# Building an interface on a bacterial N-acetyltransferase domain

The target is an N-acetyltransferase domain-containing protein from bacteria, a family whose members typically move an acetyl group from acetyl-CoA to a substrate. The site poses a mixed problem. A greasy patch wants to be covered, acidic side chains crowd one rim, and exposed backbone and small polar groups need hydrogen-bonding partners. A binder has to satisfy all three at once. The structures and the binding effects described here are plausible, but they are computed, not measured.

Target: MLIEATSSDFESLLRGVGPRGLALVSDSLLAPPEVLRMLSNLADEIRPTFAPAAWMIVEHDEIVGLCSLVRKPEGSEICIGYGIAPSREGKGITSRAVEELVIWAKGDGRVSVVIAETSVNNVPSQRVLERNGFVRTGERTTEEDGDVIIWRRPVA

Starting binder: MTEEEIEREIIEIFEEAIRKYKEAKLSLEEMFEDIVRNLRRFARKVGEAHQKGYPGQNISQKAVVFDMALEAARRKYGVEAELALKERLK

The predicted pose of the binder on its target:
Amino acid sequence: MLIEATSSDFESLLRGVGPRGLALVSDSLLAPPEVLRMLSNLADEIRPTFAPAAWMIVEHDEIVGLCSLVRKPEGSEICIGYGIAPSREGKGITSRAVEELVIWAKGDGRVSVVIAETSVNNVPSQRVLERNGFVRTGERTTEEDGDVIIWRRPVA
Amino acid sequence: MTEEEIEREIIEIFEEAIRKYKEAKLSLEEMFEDIVRNLRRFARKVGEAHQKGYPGQNISQKAVVFDMALEAARRKYGVEAELALKERLK
């Protein structure tokens, strides 16, 4: 289940405390502190023009991962990232979270396409996107990202 | 790789480029180009290391290096340095 992650929620996660009375995964890192800070800063930058900008992934009242917009939306297209704690992998959680995000986007009215970008080496993430109806539409290479596949999921 | 190790490398990238500028080996613009080039290379290295630890994760670890570099630039050299770097990282 996806719940919007606010600045206050990120502050709680950075303290190692589950916000809203939720448990926080304790047997592996949800993400390193510098990753949480970066995601919080990015969400704060996006939220004035498009909200929600980040979500907590919740399973059985435990926060196990995050979804995030990775840049300000342009027109009707959004670009997403996601991840769960390593101790919670292999249970279909990421696929269900992306499915819920796609369903939300279909009902939103502002969004016509969901975009994701994956390293050519990130096979698990590629399979999550394939299962959710994303199709490969291109590739790009940059110094900082290496070789990435561009995925698109029409929702309108 | 720890947050402290990441920050230390970022600071070294800044200091080496600034040293070259002060020694008149680089112009001001070349100094910024040197910083950006090395930050991008380091960001890729950090992202690749994170991918090994979090194989199913699709969150940009390279953006972490950029975020930390902007914060460090503001803290050490002021807001104008931060904005100049931010514009060139776009």

The binder is a 90-residue minibinder. In the starting model, its helix 1 sat near the target's E34 and R37, helix 2 ran along the acidic residues E143 and E144, and a loop followed by helix 3 covered V35, M38 and L39. Each variant below is compared with the parent, the best design up to that point.

## I59Q and V64Q

Binder I59, in the loop, rested against the target's V35 and L39. V64, on helix 3, sat against E34, V35 and M38. Both swaps put a polar amide where an aliphatic side chain had been.

For I59Q with V64Q against the target, the predicted effect was strongly unfavorable, and the parent stayed as it was. The model could not place this variant reliably, so there are no new contacts to read. Polar side chains probably pay too high a price on a greasy patch, though the pair can't show which swap mattered more.

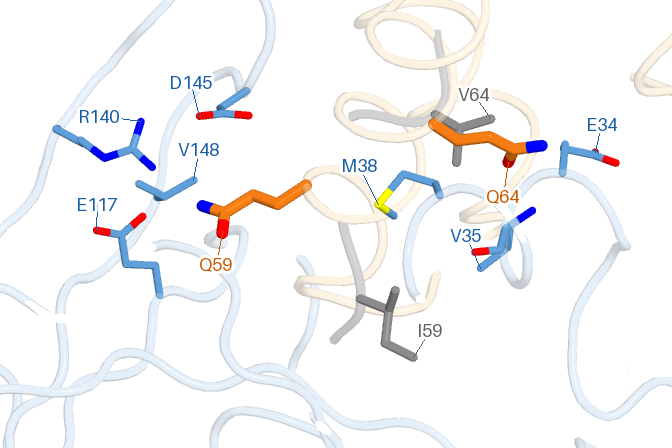
The I59Q and V64Q variant laid onto the earlier design's pose, near target residues E34, V35 and M38, with old side chains gray, new ones orange and the target's residues blue. The close-ups each come from a single predicted structure, whose polar contacts are dashed; the text follows the consensus of the predictions, so the two can differ.

## R41H and Q51E

Both positions are on helix 2. Binder R41 lay against the target's E143, while Q51 contacted N122 and hydrogen-bonded to it.

The R41H, Q51E form of the binder was predicted to grip the target more tightly, and it became the new parent. H41 had no steady contact. E51 hydrogen-bonded to S119 and to the backbone of N122, and touched N121. Nearby, the backbone of binder G56 gained a hydrogen bond to N122, and K86 a salt bridge with the target's E45. A charged acid often hydrogen-bonds more strongly than a neutral amide, which may favor E51, but the two swaps were not separated.

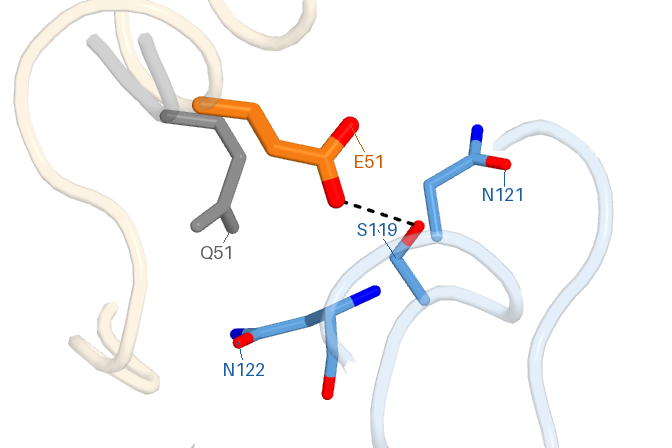
Q51E beside target residues S119, N121 and N122.

## R40Y and Q57W

Binder R40, on helix 2, lay against the target's E144. Q57, in the loop, touched G83, its side chain hydrogen-bonded to the backbone of I84, and its own backbone hydrogen-bonded to N122.

In the R40Y, Q57W variant, predicted recognition of the target was poorer than in the parent, which was kept. Y40 still met E144. W57 kept both hydrogen bonds and spread over A31, L66, Y82, G83 and I84. Elsewhere, R44 lost G146, E51 lost its hydrogen bond to S119, and I59 lost V35. The bulk of tryptophan may have disturbed these neighbors, so a wider footprint did not bring a better prediction.

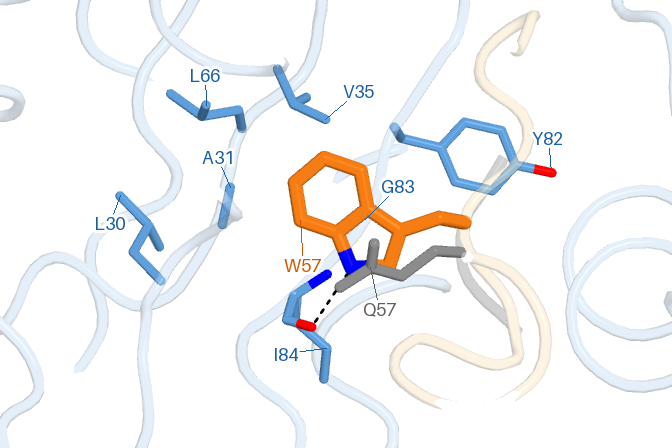
Q57W among target residues L30, A31, V35, L66, Y82, G83 and I84.

## I59W and D67F

In this parent, loop residue I59 touched only the target's V35. D67, on helix 3, sat against M38 and hydrogen-bonded to N41.

I59W with D67F was predicted to be favorable against the target, and the pair was carried forward. W59 reached V35, L39, L66, C67, S68, V70, G81 and Y82. F67 gave up the hydrogen bond but lay against R37, M38 and N41. Binder I6, H50 and Y54 also gained contacts with E34, P32 and A31 respectively, while the salt bridge from K86 to E45 was lost. Large aromatic side chains probably cover this greasy surface better, although the credit can't be divided between the two.

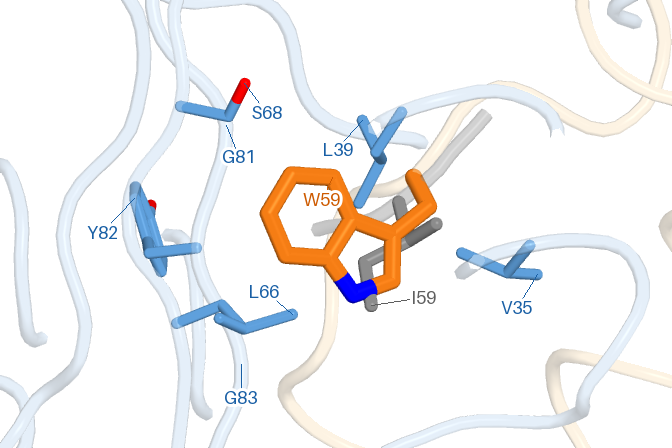
I59W among target residues V35, L39, L66, S68, G81, Y82 and G83.

## E51R and F67Y

Binder E51, on helix 2, hydrogen-bonded to the target's S119. F67, on helix 3, covered R37, M38 and N41.

The E51R, F67Y form was predicted to grip the target less tightly, so the parent stood. R51 made only marginal contact with S119, while Y67 kept all three of its predecessor's neighbors. G56 lost its backbone hydrogen bond to N122, and N58 lost one to the backbone of Y82. The missing E51 hydrogen bond is a plausible cause, but the contacts don't clear F67Y.

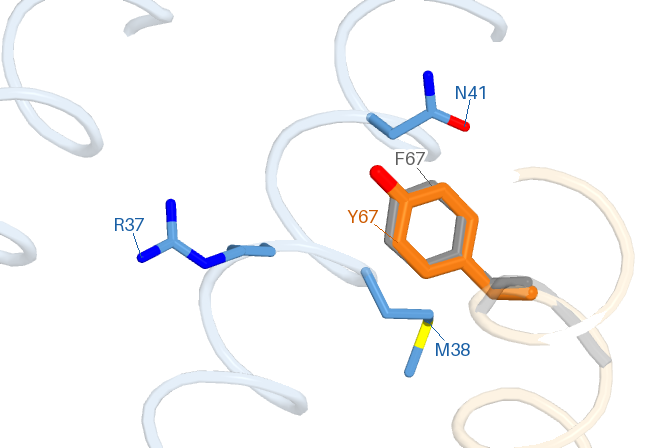
F67Y beside target residues R37, M38 and N41.

## R37L and K62R

Binder R37, on helix 2, had no steady contact with the target. K62, on helix 3, lay against the target's E144.

In the R37L, K62R variant, predicted recognition of the target was about equal to that of the parent, which was retained. L37 also made no steady contact. R62 touched E144 and D145 and formed a salt bridge with D145, and binder E71 gained one with the target's own R37. Lysine and arginine carry the same charge, which may be why so little changed.

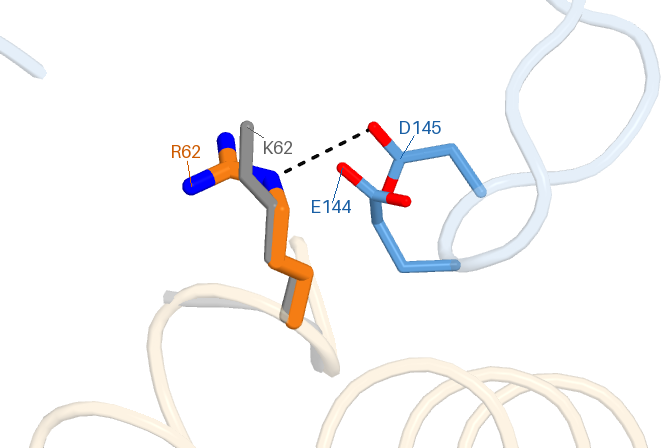
K62R beside target residues E144 and D145.

## A43G and Q57I

Binder A43, on helix 2, only grazed the target's E144. The side chain of loop residue Q57 hydrogen-bonded to the backbones of L30 and I84 and met G83, and its backbone hydrogen-bonded to N122.

For A43G with Q57I against the target, the prediction was strongly unfavorable, and neither swap was kept. G43 remained marginal. I57 still touched G83 and kept its backbone hydrogen bond to N122, but the bonds to L30 and I84 were gone. An isoleucine side chain cannot hydrogen-bond, which probably hurt here, though A43G may have contributed.

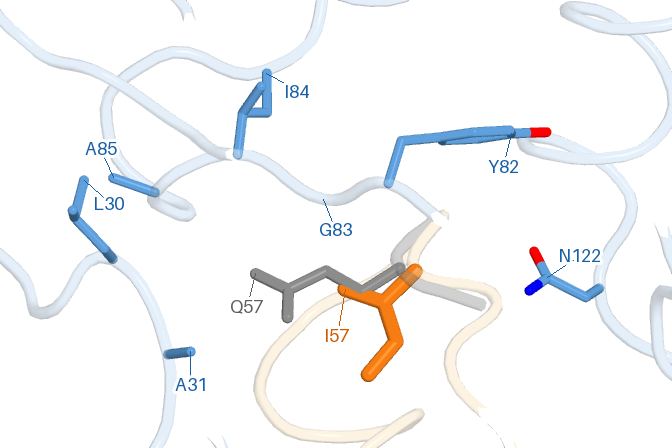
Q57I among target residues L30, A31, Y82, G83, I84, A85 and N122.

## R44K and W59S

The side chain of binder R44, on helix 2, hydrogen-bonded to the backbone of the target's E143 and lay against E144 and G146. W59 covered the broad patch from V35 and L39 across to Y82.

The R44K, W59S form was predicted to grip the target far less tightly, and the parent remained. No dependable placement emerged, so its contacts can't be compared. Serine is small and polar, and probably could not cover what tryptophan had covered. The effect of R44K is hidden behind that swap.

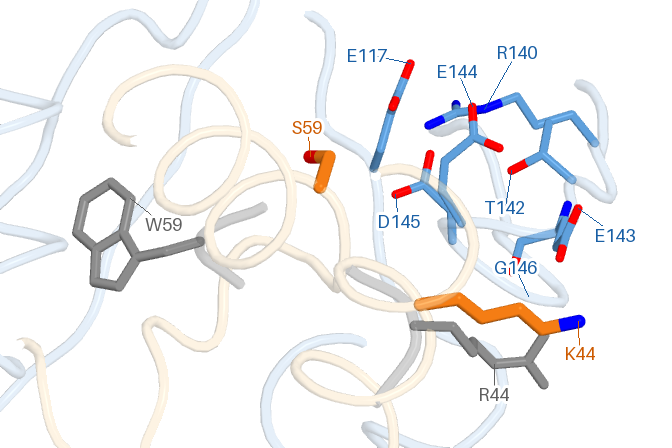
The W59S and R44K variant laid onto the earlier design's pose, near target residues E143, E144, D145 and G146.

## N58E and Q61N

Binder N58, in the loop, paired backbone to backbone with the target's Y82. Its side chain hydrogen-bonded to the backbones of Y82 and E117, and it also touched G81. Q61, on helix 3, was only loosely near V35.

In the N58E, Q61N variant, predicted recognition was poorer than in the parent, which was kept. E58 held the backbone pairing, but its side chain turned to N122 and the backbone of S119. N61 gained hydrogen bonds to E144 and D145. E51 lost S119, and G56 lost N122. Losing asparagine's hydrogen bonds to Y82 and E117 may have outweighed the new ones.

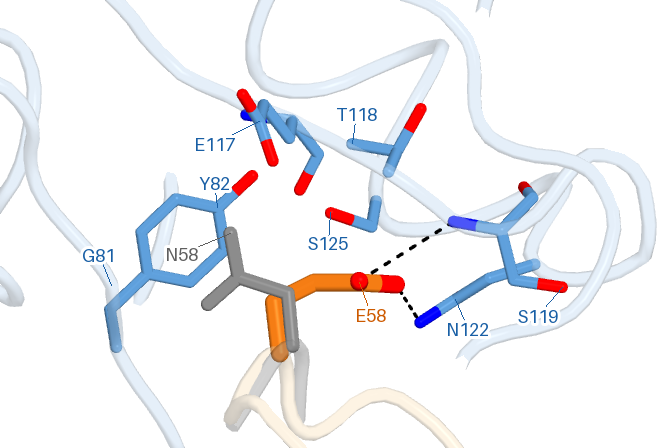
N58E among target residues G81, Y82, E117, T118, S119, N122 and S125.

## E3P and N58D

Binder E3, on helix 1, formed a salt bridge with the target's R37 despite sitting close to the like-charged E34. N58 made the backbone pairing and side-chain hydrogen bonds just described.

E3P with N58D was predicted to be unfavorable against the target, and the parent carried on. P3 touched only E34. D58 kept its backbone pairing with Y82, but its side chain now hydrogen-bonded to S125. R44 also lost its hydrogen bond to the backbone of E143. Proline has no charge with which to hold R37, a likely part of the loss, but N58D can't be ruled out.

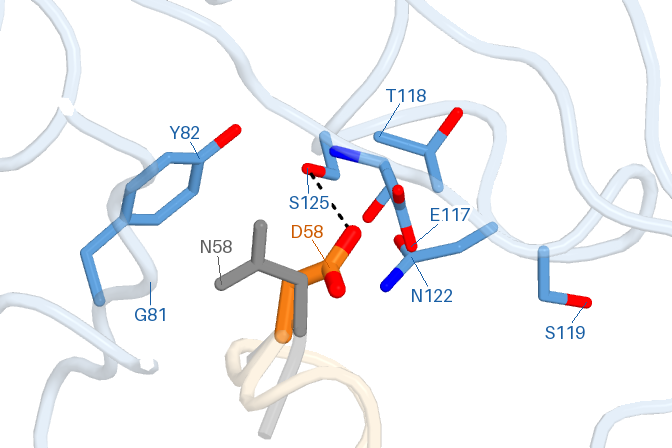
N58D among target residues G81, Y82, E117, T118, S119, N122 and S125.

## H41R and W59I

Binder H41, on helix 2, now lay against the target's E143. W59 still covered its wide greasy patch.

The H41R, W59I form was predicted to grip the target much less tightly, so the parent was unchanged. R41 added a salt bridge with E143, yet I59 reached only L39 and Y82. Q57 also lost its hydrogen bond to the backbone of L30. Isoleucine is greasy but much smaller than tryptophan, and probably left part of the patch uncovered.

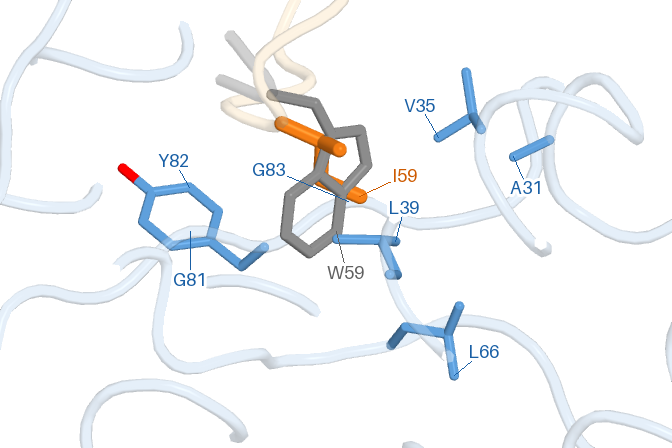
W59I among target residues A31, V35, L39, L66, G81, Y82 and G83.

## E51G and P55D

Binder E51 hydrogen-bonded to the target's S119. P55, in the loop, was only marginally in contact with E89 and N122.

In the E51G, P55D variant, predicted recognition was far poorer than in the parent, which stayed in place. G51 had no steady contact, and D55 sat against E89. I6, H50 and Y54 lost their contacts with E34, P32 and A31. Placing one acid against another probably costs binding, but the loss of E51's side chain may matter as much.

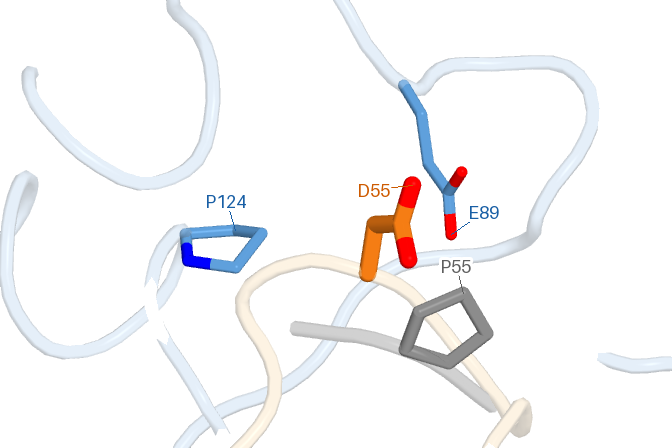
P55D beside target residues E89 and P124.

## R40K and W59V

Binder R40, on helix 2, lay against the target's E144, and W59 covered the greasy patch.

R40K with W59V was predicted to be unfavorable against the target, and the parent was kept. K40 touched both E143 and E144, while V59 came only marginally near V35, M38 and Y82. I6, H50 and Y54 again lost their contacts with E34, P32 and A31. Valine's small size is the likelier problem, since lysine preserved the positive charge.

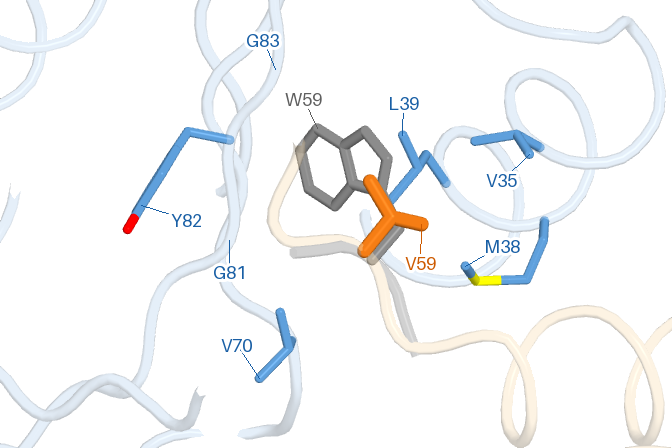
W59V among target residues V35, M38, L39, V70, G81, Y82 and G83.

## E3D and Q61K

Binder E3 formed its salt bridge with the target's R37, and Q61 sat loosely near V35.

The E3D, Q61K form was predicted to grip the target less tightly, and the parent stood. D3 kept the salt bridge but lost its wider contact with R37. K61 touched D145 and hydrogen-bonded to its backbone, and H50 gained a hydrogen bond to E34. These contacts don't readily explain the decline; aspartate's shorter side chain is one possibility.

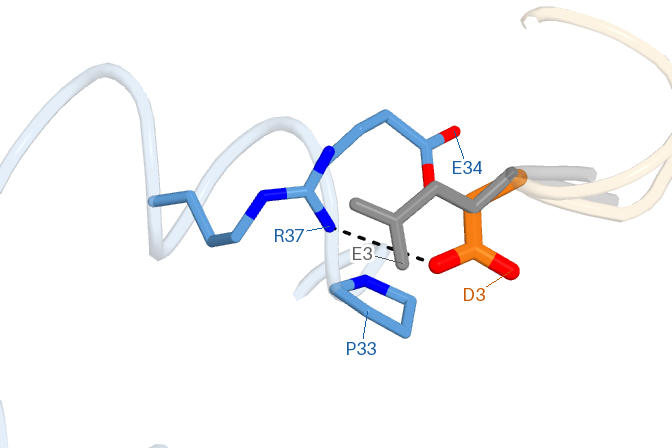
E3D beside target residues P33, E34 and R37.

## Y54W and K62N

Binder Y54, in the loop, lay against the target's A31, P32 and P86. K62, on helix 3, lay against E144.

In the Y54W, K62N variant, predicted recognition was far poorer than in the parent, which was left unchanged. W54 kept its old neighbors and added L29 and L30. N62 hydrogen-bonded to D145 and to the backbone of E144. Meanwhile W59 lost its packing against C67, S68 and V70, though it gained a hydrogen bond to S68. Removing lysine's positive charge beside two acids may have hurt, but the contacts don't settle the matter.

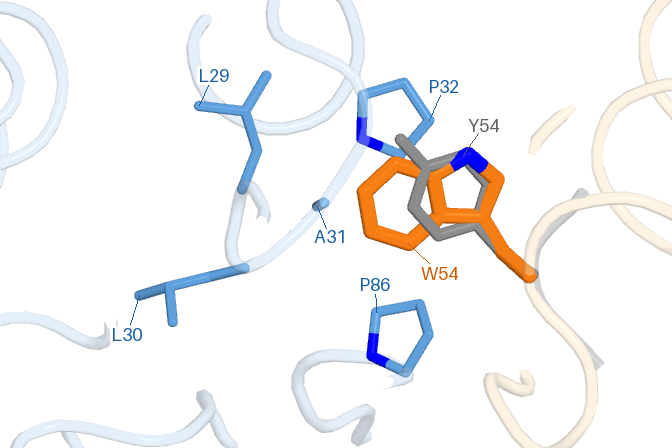
Y54W among target residues L29, L30, A31, P32 and P86.

## The best design

The best design overall was the I59W, D67F variant, which also carried R41H and Q51E. It was predicted to bind far better than the starting binder.

Final binder: MTEEEIEREIIEIFEEAIRKYKEAKLSLEEMFEDIVRNLRHFARKVGEAHEKGYPGQNWSQKAVVFFMALEAARRKYGVEAELALKERLK

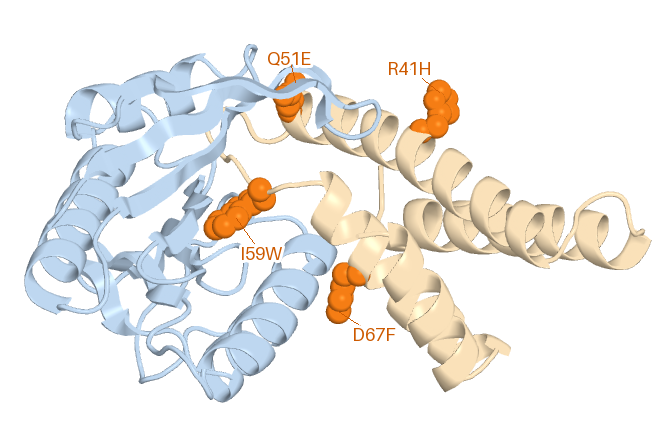
The whole final complex, with the target pale blue, the binder pale orange, and the side chains that differ from the start shown as orange spheres.

## What this target wants from a binder

The predictions favor a large aromatic side chain at binder position 59, over the target's V35, L39, L66 and Y82. Glutamine, serine, isoleucine and valine all fared worse there, each alongside another swap, so the pattern is stronger than any single comparison. Around it, V64 and F67 extend the greasy cover toward M38. V64Q was tried only with I59Q, and tyrosine at 67 only with E51R, so both positions remain less certain.

Next to that patch, the loop needs side chains that can hydrogen-bond without crowding. Q57 reaches the backbones of L30 and I84, and both tryptophan and isoleucine did worse. N58 meets the backbones of Y82 and E117, and neither acid replaced it well. At 51, glutamate beside S119 is favored over arginine and glycine, again with partner swaps present.

Charge should match the rim. Positive side chains at 40, 44 and 62 suit E143, E144 and D145, with lysine and arginine looking interchangeable at 62. On helix 1, E3 suits the target's R37, and both proline and aspartate came with weaker predictions.

The things to avoid are polar or undersized side chains over the greasy patch, a new acid beside E89, and the assumption that more contacts mean tighter binding. Several variants gained contacts and were still predicted to bind less well.